Biochemist: The target is a GPW/gp25 family protein from Oceanospirillales. Every structure and every binding result we discuss is computed, not measured.
Target sequence: MSESIDIHTGQPLNREQRIVQNIQVILTTPLQSMVMRREVGSRLNELIDNPVNAAWLTDVYAEAAAAIARWEPDFIVDSFQPVSLTPGNVIINIIGKDAQTGQPLTLSEITLNK
Starting minibinder, our first current lead: PPFKGMSLEEAMKKLEKDYPEYVDKMDEVIAEGKKTGDEDEVIDKLVDIAEEAIEEIAEEYDLEDESEAYLILISVIVIIFLLMGLRKLRQ
Start with helix 4 of the binder. Does leucine in place of Ser75 favour predicted binding or disfavour it?

Structural biologist: Disfavours it, by a large predicted margin, so the current lead stays. In the lead, Ser75 sits against the target's Tyr61, and its side chain hydrogen-bonds to the backbone of the target's Phe80. The variant has no reliably modelled complex. Leucine is bulkier and cannot make that hydrogen bond, which probably explains the loss.

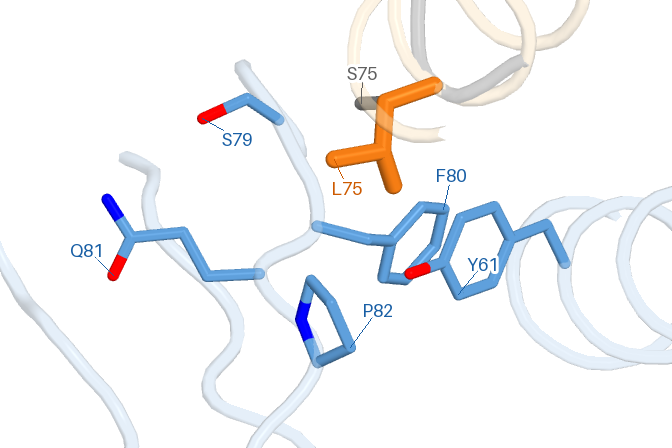
Leucine in place of Ser75, laid onto the earlier design's pose, with the old side chain gray, the new one orange and the target's Tyr61, Ser79, Phe80, Gln81 and Pro82 blue. In every panel, a dashed line is a polar contact in that particular model; the description keeps to bonds found in a majority of the models.

Biochemist: Is predicted binding lost with two helix 4 mutations together, valine in place of Ile74 and tyrosine in place of Leu86?

Structural biologist: Yes, predicted binding declines, and the lead is unchanged. Ile74 touches the target's Ala54, Leu57, Thr58 and Tyr61; the shorter valine keeps all but Ala54. Tyr86 actually gains ground, meeting Ala69 and Arg70 where Leu86 only grazes Ala69. The loss at 74 may outweigh that gain, but the pair cannot be split.

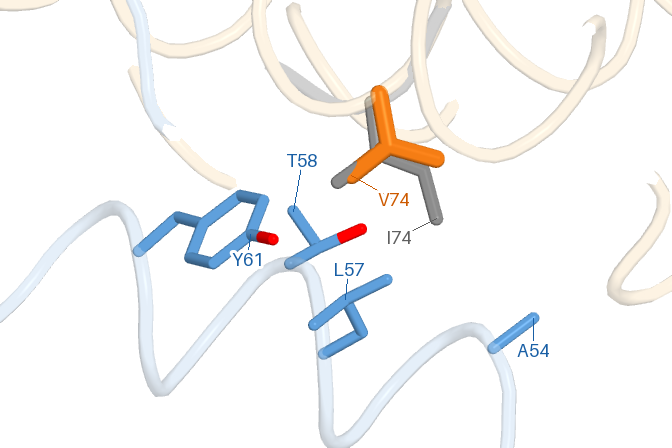
Valine in place of Ile74, with the target's Ala54, Leu57, Thr58 and Tyr61.

Biochemist: Now trim one residue on each of two helices: valine in place of Ile54 on helix 3, and alanine in place of Leu86 on helix 4. Is the pair likely to strengthen binding?

Structural biologist: No, it probably weakens it, and the predicted drop is large. We keep the lead. Ile54 rests on the target's Thr58, while Leu86 makes only a light contact with Ala69. With both shortened, the model no longer places the binder with confidence. Lost greasy surface is a plausible reason, though neither mutation can be singled out.

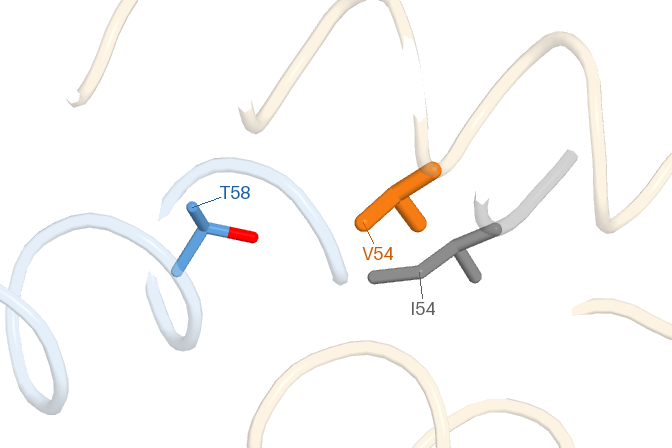
Valine in place of Ile54, with the target's Thr58.

Biochemist: Would glutamine in place of Ile43 on helix 3, combined with tryptophan in place of Val78 on helix 4, hurt how this binder sticks to the target?

Structural biologist: Yes, it's predicted to hurt badly, so the lead stands. Ile43 lies on the target's Ala66, and Val78 lies among Thr58, Tyr61 and Ala62. The variant yields no dependable pose. Glutamine brings polarity to a greasy contact and tryptophan brings much more bulk; either or both could be responsible.

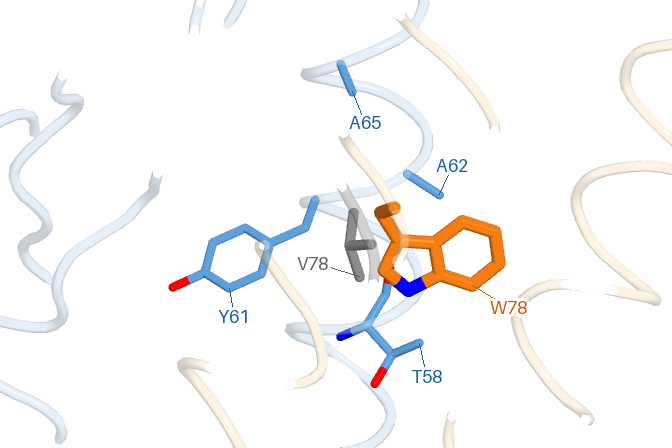
Tryptophan in place of Val78, with the target's Thr58, Tyr61, Ala62 and Ala65.

Biochemist: Next, phenylalanine in place of Glu39 on helix 3, with glutamate in place of Leu83 on helix 4. Does that favour predicted binding or disfavour it?

Structural biologist: Disfavours it, and the lead is kept. Glu39 lightly touches the target's Arg70, and Leu83 sits on Val77; neither replacement holds a steady contact. The binder's Leu82 also loses Ala62. A charged glutamate is a poor match for greasy Val77, which may contribute, but the two mutations are not separated.

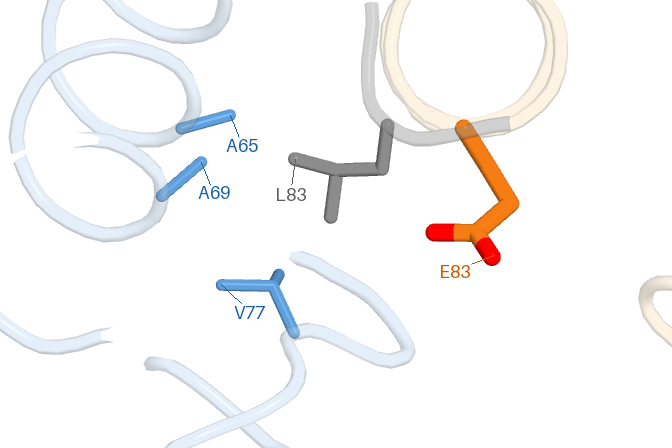
Glutamate in place of Leu83, with the target's Ala65, Ala69 and Val77.

Biochemist: Is predicted binding lost when valine replaces both Glu51 on helix 3 and Leu71 on helix 4?

Structural biologist: Yes, it declines, and the lead holds. Glu51 rests on the target's Thr58 but has a like charge, Asp59, nearby. Valine removes that clash of charges, yet only skims Thr58. Val71 keeps Pro82 and adds Leu57, while the binder's Val47 loses Ala62. The weaker contacts from helix 3 may matter most, but that is only an inference from a paired change.

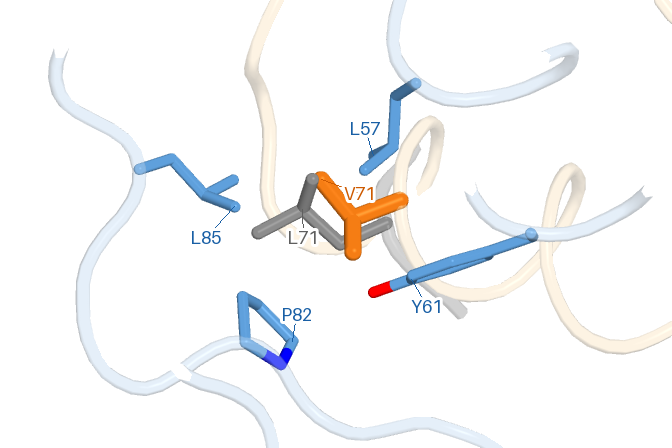
Valine in place of Leu71, with the target's Leu57, Tyr61, Pro82 and Leu85.

Biochemist: What about glycine in place of Asp40 on helix 3, together with arginine in place of Ile79 on helix 4? Is that likely to strengthen binding?

Structural biologist: No, it probably weakens it severely. The lead remains. Asp40 forms a salt bridge with the target's Arg70, which glycine cannot do. Ile79 nestles against Val77, Asp78, Ser79 and Phe80, a largely greasy spot for a charged arginine. The model finds no trustworthy pose, and the blame cannot be divided.

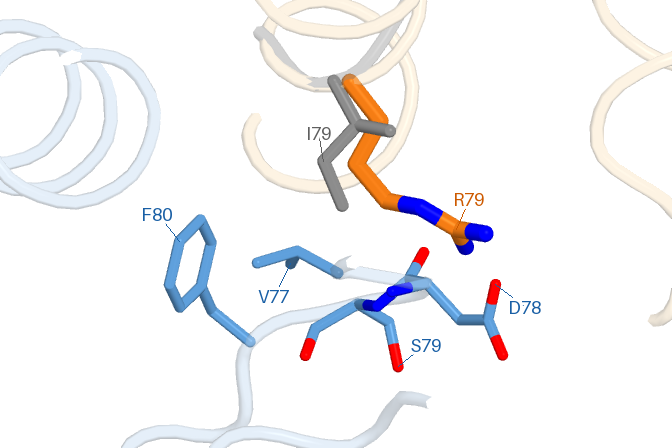
Arginine in place of Ile79, laid onto the earlier design's pose, with the target's Val77, Asp78, Ser79 and Phe80.

Biochemist: Staying on helix 4, would phenylalanine in place of Ile74 plus lysine in place of Ile79 hurt how this binder sticks to the target?

Structural biologist: Yes, a large loss is predicted, and the lead is untouched. Ile74 fits against the target's Ala54, Leu57, Thr58 and Tyr61; Ile79 covers Val77 through Phe80. No confident placement survives the double change. A bulkier ring at 74 and a charge at 79 are both plausible causes.

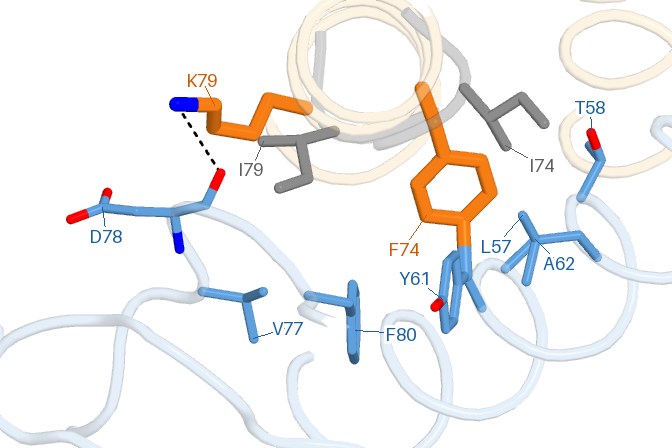
Phenylalanine in place of Ile74 and lysine in place of Ile79, with the target's Leu57, Thr58, Tyr61, Ala62, Val77, Asp78 and Phe80.

Biochemist: Take valine in place of Leu8 on helix 1 and phenylalanine in place of Leu71 on helix 4. Does the pair favour predicted binding or disfavour it?

Structural biologist: Favours it, so both mutations carry forward into a new current lead. Leu8 has no steady partner, whereas Val8 meets the target's Asp78. Leu71 touches only Pro82; Phe71 covers Leu57, Pro82 and Leu85. Some contacts go: Ile79 leaves Asp78 and Ser79, and Leu82 leaves Ala66. The larger aromatic surface at 71 probably helps, but Val8 may share the credit.

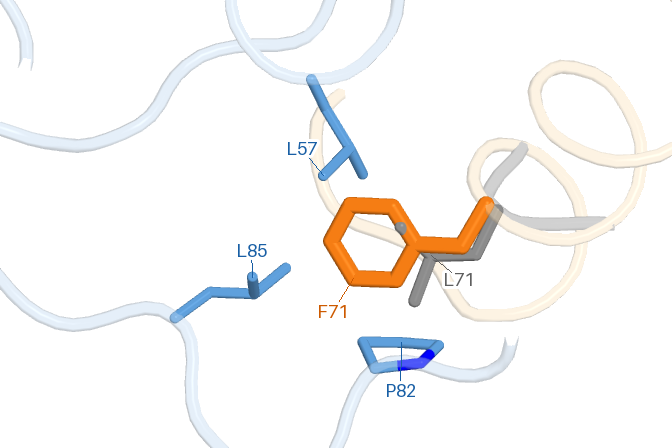
Phenylalanine in place of Leu71, with the target's Leu57, Pro82 and Leu85.

Biochemist: On that new lead, is predicted binding lost with asparagine in place of Ile54 and serine in place of Ile74?

Structural biologist: Yes, and heavily, so the lead stays as it is. Ile54 now only brushes the target's Thr58, but Ile74 still spans Ala54, Leu57, Thr58 and Tyr61. The modelled complex is no longer dependable. Both replacements are polar and give up greasy surface, a likely reason, with their shares unknown.

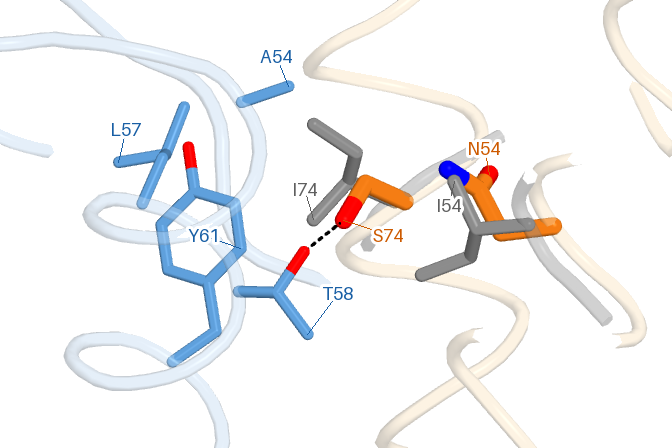
Serine in place of Ile74 and asparagine in place of Ile54, with the target's Ala54, Leu57, Thr58 and Tyr61.

Biochemist: Is leucine in place of Ile79, on its own, likely to strengthen binding?

Structural biologist: No, probably neutral, so the lead keeps Ile79. The isoleucine touches the target's Val77 and Phe80; leucine keeps both and adds Ser79. The two side chains are equally greasy and the same size, which fits the near-identical prediction.

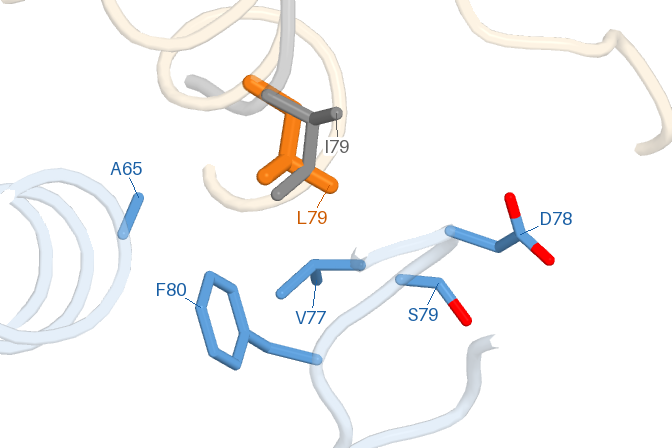
Leucine in place of Ile79, with the target's Ala65, Val77, Asp78, Ser79 and Phe80.

Biochemist: Would tyrosine in place of Glu66, in the loop before helix 4, and arginine in place of Ile74 hurt how this binder sticks to the target?

Structural biologist: Yes, very much, by the prediction, and the lead is retained. Glu66 makes only a slight contact with the target's Val52, while Ile74 has its broad greasy contact with Ala54, Leu57, Thr58 and Tyr61. The variant's pose is unreliable. Putting a charge at 74 is the more obvious suspect, but the pairing leaves that unproven.

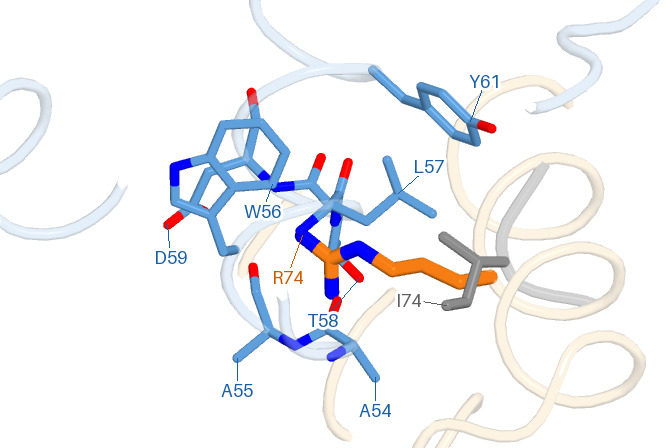
Arginine in place of Ile74, laid onto the earlier design's pose, with the target's Ala54, Ala55, Trp56, Leu57, Thr58, Asp59 and Tyr61.

Biochemist: Does serine in place of Ile54, joined by isoleucine in place of Arg90 near the end of helix 4, favour predicted binding or disfavour it?

Structural biologist: Disfavours it strongly, and the lead does not change. Arg90's side chain hydrogen-bonds to the backbone of the target's Ala69, which isoleucine cannot do. Ile54 has just a faint contact with Thr58. No credible pose remains. The missing hydrogen bond may be part of the cause, alongside the polar serine.

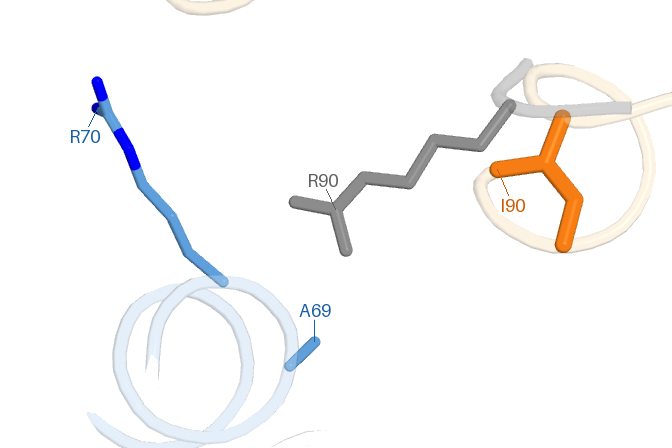
Isoleucine in place of Arg90, laid onto the earlier design's pose, with the target's Ala69 and Arg70.

Biochemist: Back to one position: is predicted binding lost with alanine in place of Ile79?

Structural biologist: Yes, with a large decline, so Ile79 stays in the lead. It sits on the target's Val77 and Phe80, and the model cannot confidently dock the alanine variant. This mutation stands alone, so the effect belongs to it. Alanine is probably too small to cover that greasy patch.

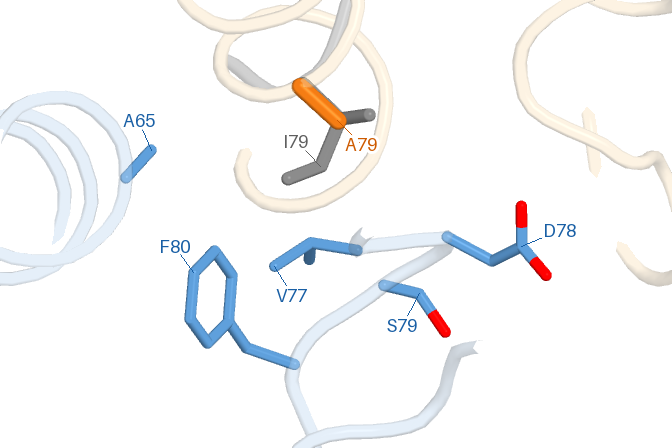
Alanine in place of Ile79, with the target's Ala65, Val77, Asp78, Ser79 and Phe80.

Biochemist: Is phenylalanine in place of Leu82, also on helix 4, likely to strengthen binding?

Structural biologist: No, it probably weakens it, again by a lot, and the lead keeps Leu82. Leucine rests on the target's Ala62; phenylalanine loses that and only grazes Ala65. Again this is a single mutation. The ring is likely too bulky for this spot.

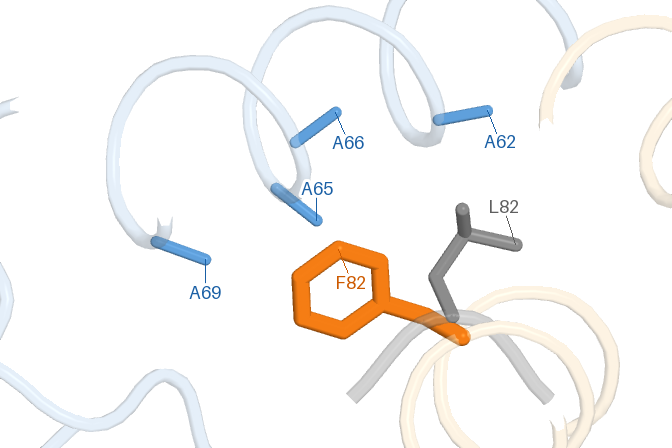
Phenylalanine in place of Leu82, with the target's Ala62, Ala65, Ala66 and Ala69.

Biochemist: Would valine in place of Leu86, alone, hurt how this binder sticks to the target?

Structural biologist: Yes, it's predicted to hurt, so the lead is not replaced. Leu86 lightly touches the target's Ala66 and Ala69, and the shorter valine reaches neither steadily. Ile79 picks up Asp78 and Ser79, but that evidently does not compensate. Lost greasy reach at 86 is the likely reason.

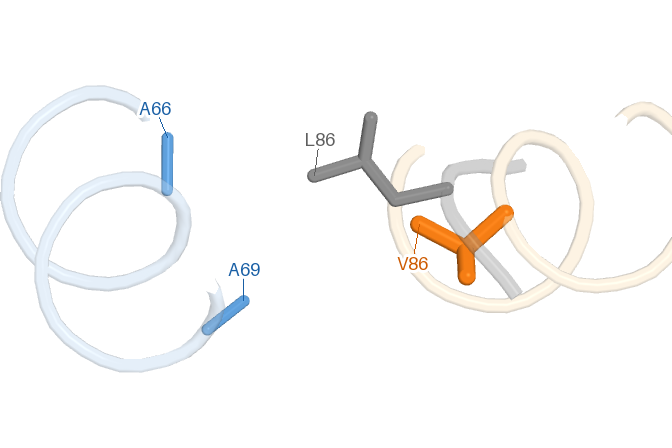
Valine in place of Leu86, with the target's Ala66 and Ala69.

Biochemist: Does tryptophan in place of Ile74, with methionine in place of Leu83, favour predicted binding or disfavour it?

Structural biologist: Disfavours it, by a wide margin, and the lead stands. Ile74 holds its place against the target's Ala54, Leu57, Thr58 and Tyr61, while Leu83 only skims Val77. The variant has no convincing pose. Tryptophan's bulk at 74 is a reasonable suspect, though methionine's part is untested.

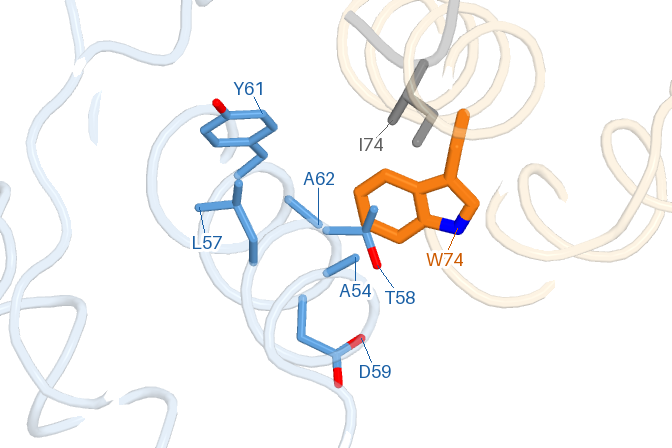
Tryptophan in place of Ile74, with the target's Ala54, Leu57, Thr58, Asp59, Tyr61 and Ala62.

Biochemist: Is predicted binding lost with tyrosine in place of Phe3, in the loop before helix 1, and isoleucine in place of Leu82?

Structural biologist: No, it's gained, and both mutations join the current lead. Residue 3 has no steady target contact before or after. Ile82 keeps the target's Ala62 and adds Ala65 and Ala66. Elsewhere, Val8's backbone hydrogen-bonds to Asp78, and Glu9 forms a salt bridge with Lys97, despite like-charged Asp78 nearby. Better cover of the alanines probably helps, but the mutations came together.

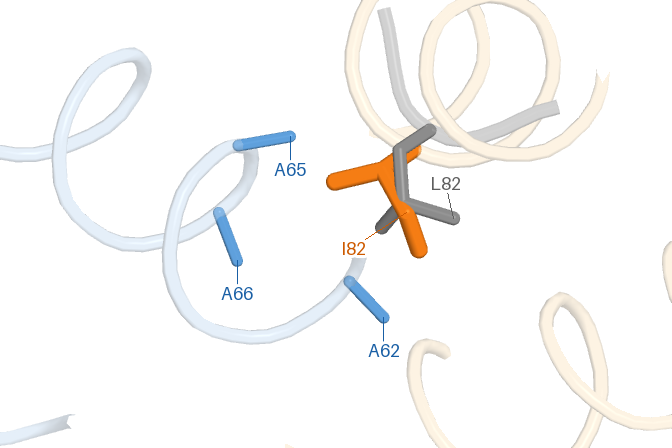
Isoleucine in place of Leu82, with the target's Ala62, Ala65 and Ala66.

Biochemist: Is histidine in place of Ile72 on helix 4 likely to strengthen binding?

Structural biologist: Yes, likely, and it becomes part of the lead. Ile72 has no steady target contact, and His72 only lightly meets the target's Ser79. That is too little to explain the predicted gain, so the cause stays open.

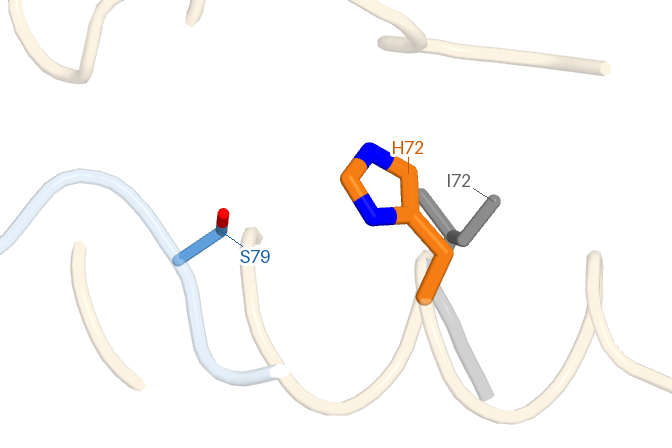
Histidine in place of Ile72, with the target's Ser79.

Biochemist: Which design is best overall, and what does it carry?

Structural biologist: The last lead, with Tyr3, Val8, Phe71, His72 and Ile82. It is predicted to bind far better than the starting design, with a confidently modelled interface.
Best design: PPYKGMSVEEAMKKLEKDYPEYVDKMDEVIAEGKKTGDEDEVIDKLVDIAEEAIEEIAEEYDLEDESEAYFHLISVIVIIFILMGLRKLRQ

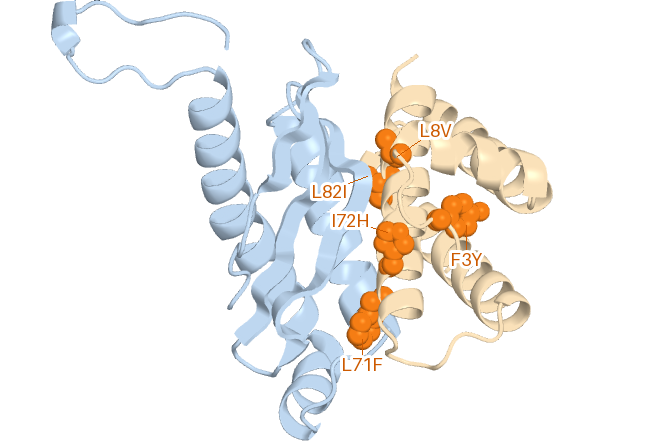
The whole final complex, with the target pale blue, the binder pale orange and the side chains that differ from the start as orange spheres.

Biochemist: So what does this target want from a binder?

Structural biologist: The predictions favor a greasy helix 4 fitted to the target's helices and the strand around Val77 to Phe80. At 79, keep a full-sized greasy side chain: isoleucine and leucine do equally well, while alanine fails. At 82, isoleucine looks best, though it was tested alongside Tyr3; phenylalanine alone is clearly unfavorable. Keep leucine at 86, since valine alone costs binding. Keep Ser75 for its hydrogen bond to Phe80's backbone.

Isoleucine at 74 looks important: smaller, bulkier, polar and charged replacements all coincide with losses, but always beside a second mutation. The same doubt covers Ile54, Val78 and Arg90. Phenylalanine at 71 suits Leu57, Pro82 and Leu85, with Val8 possibly sharing the benefit. His72 helps for reasons the contacts don't show.

Around the edge, charge matching is favored: Glu39 and Asp40 face Arg70, and Glu9 faces Lys97. Avoid putting charges into the greasy center, shaving down its side chains, or forcing large rings against the alanines.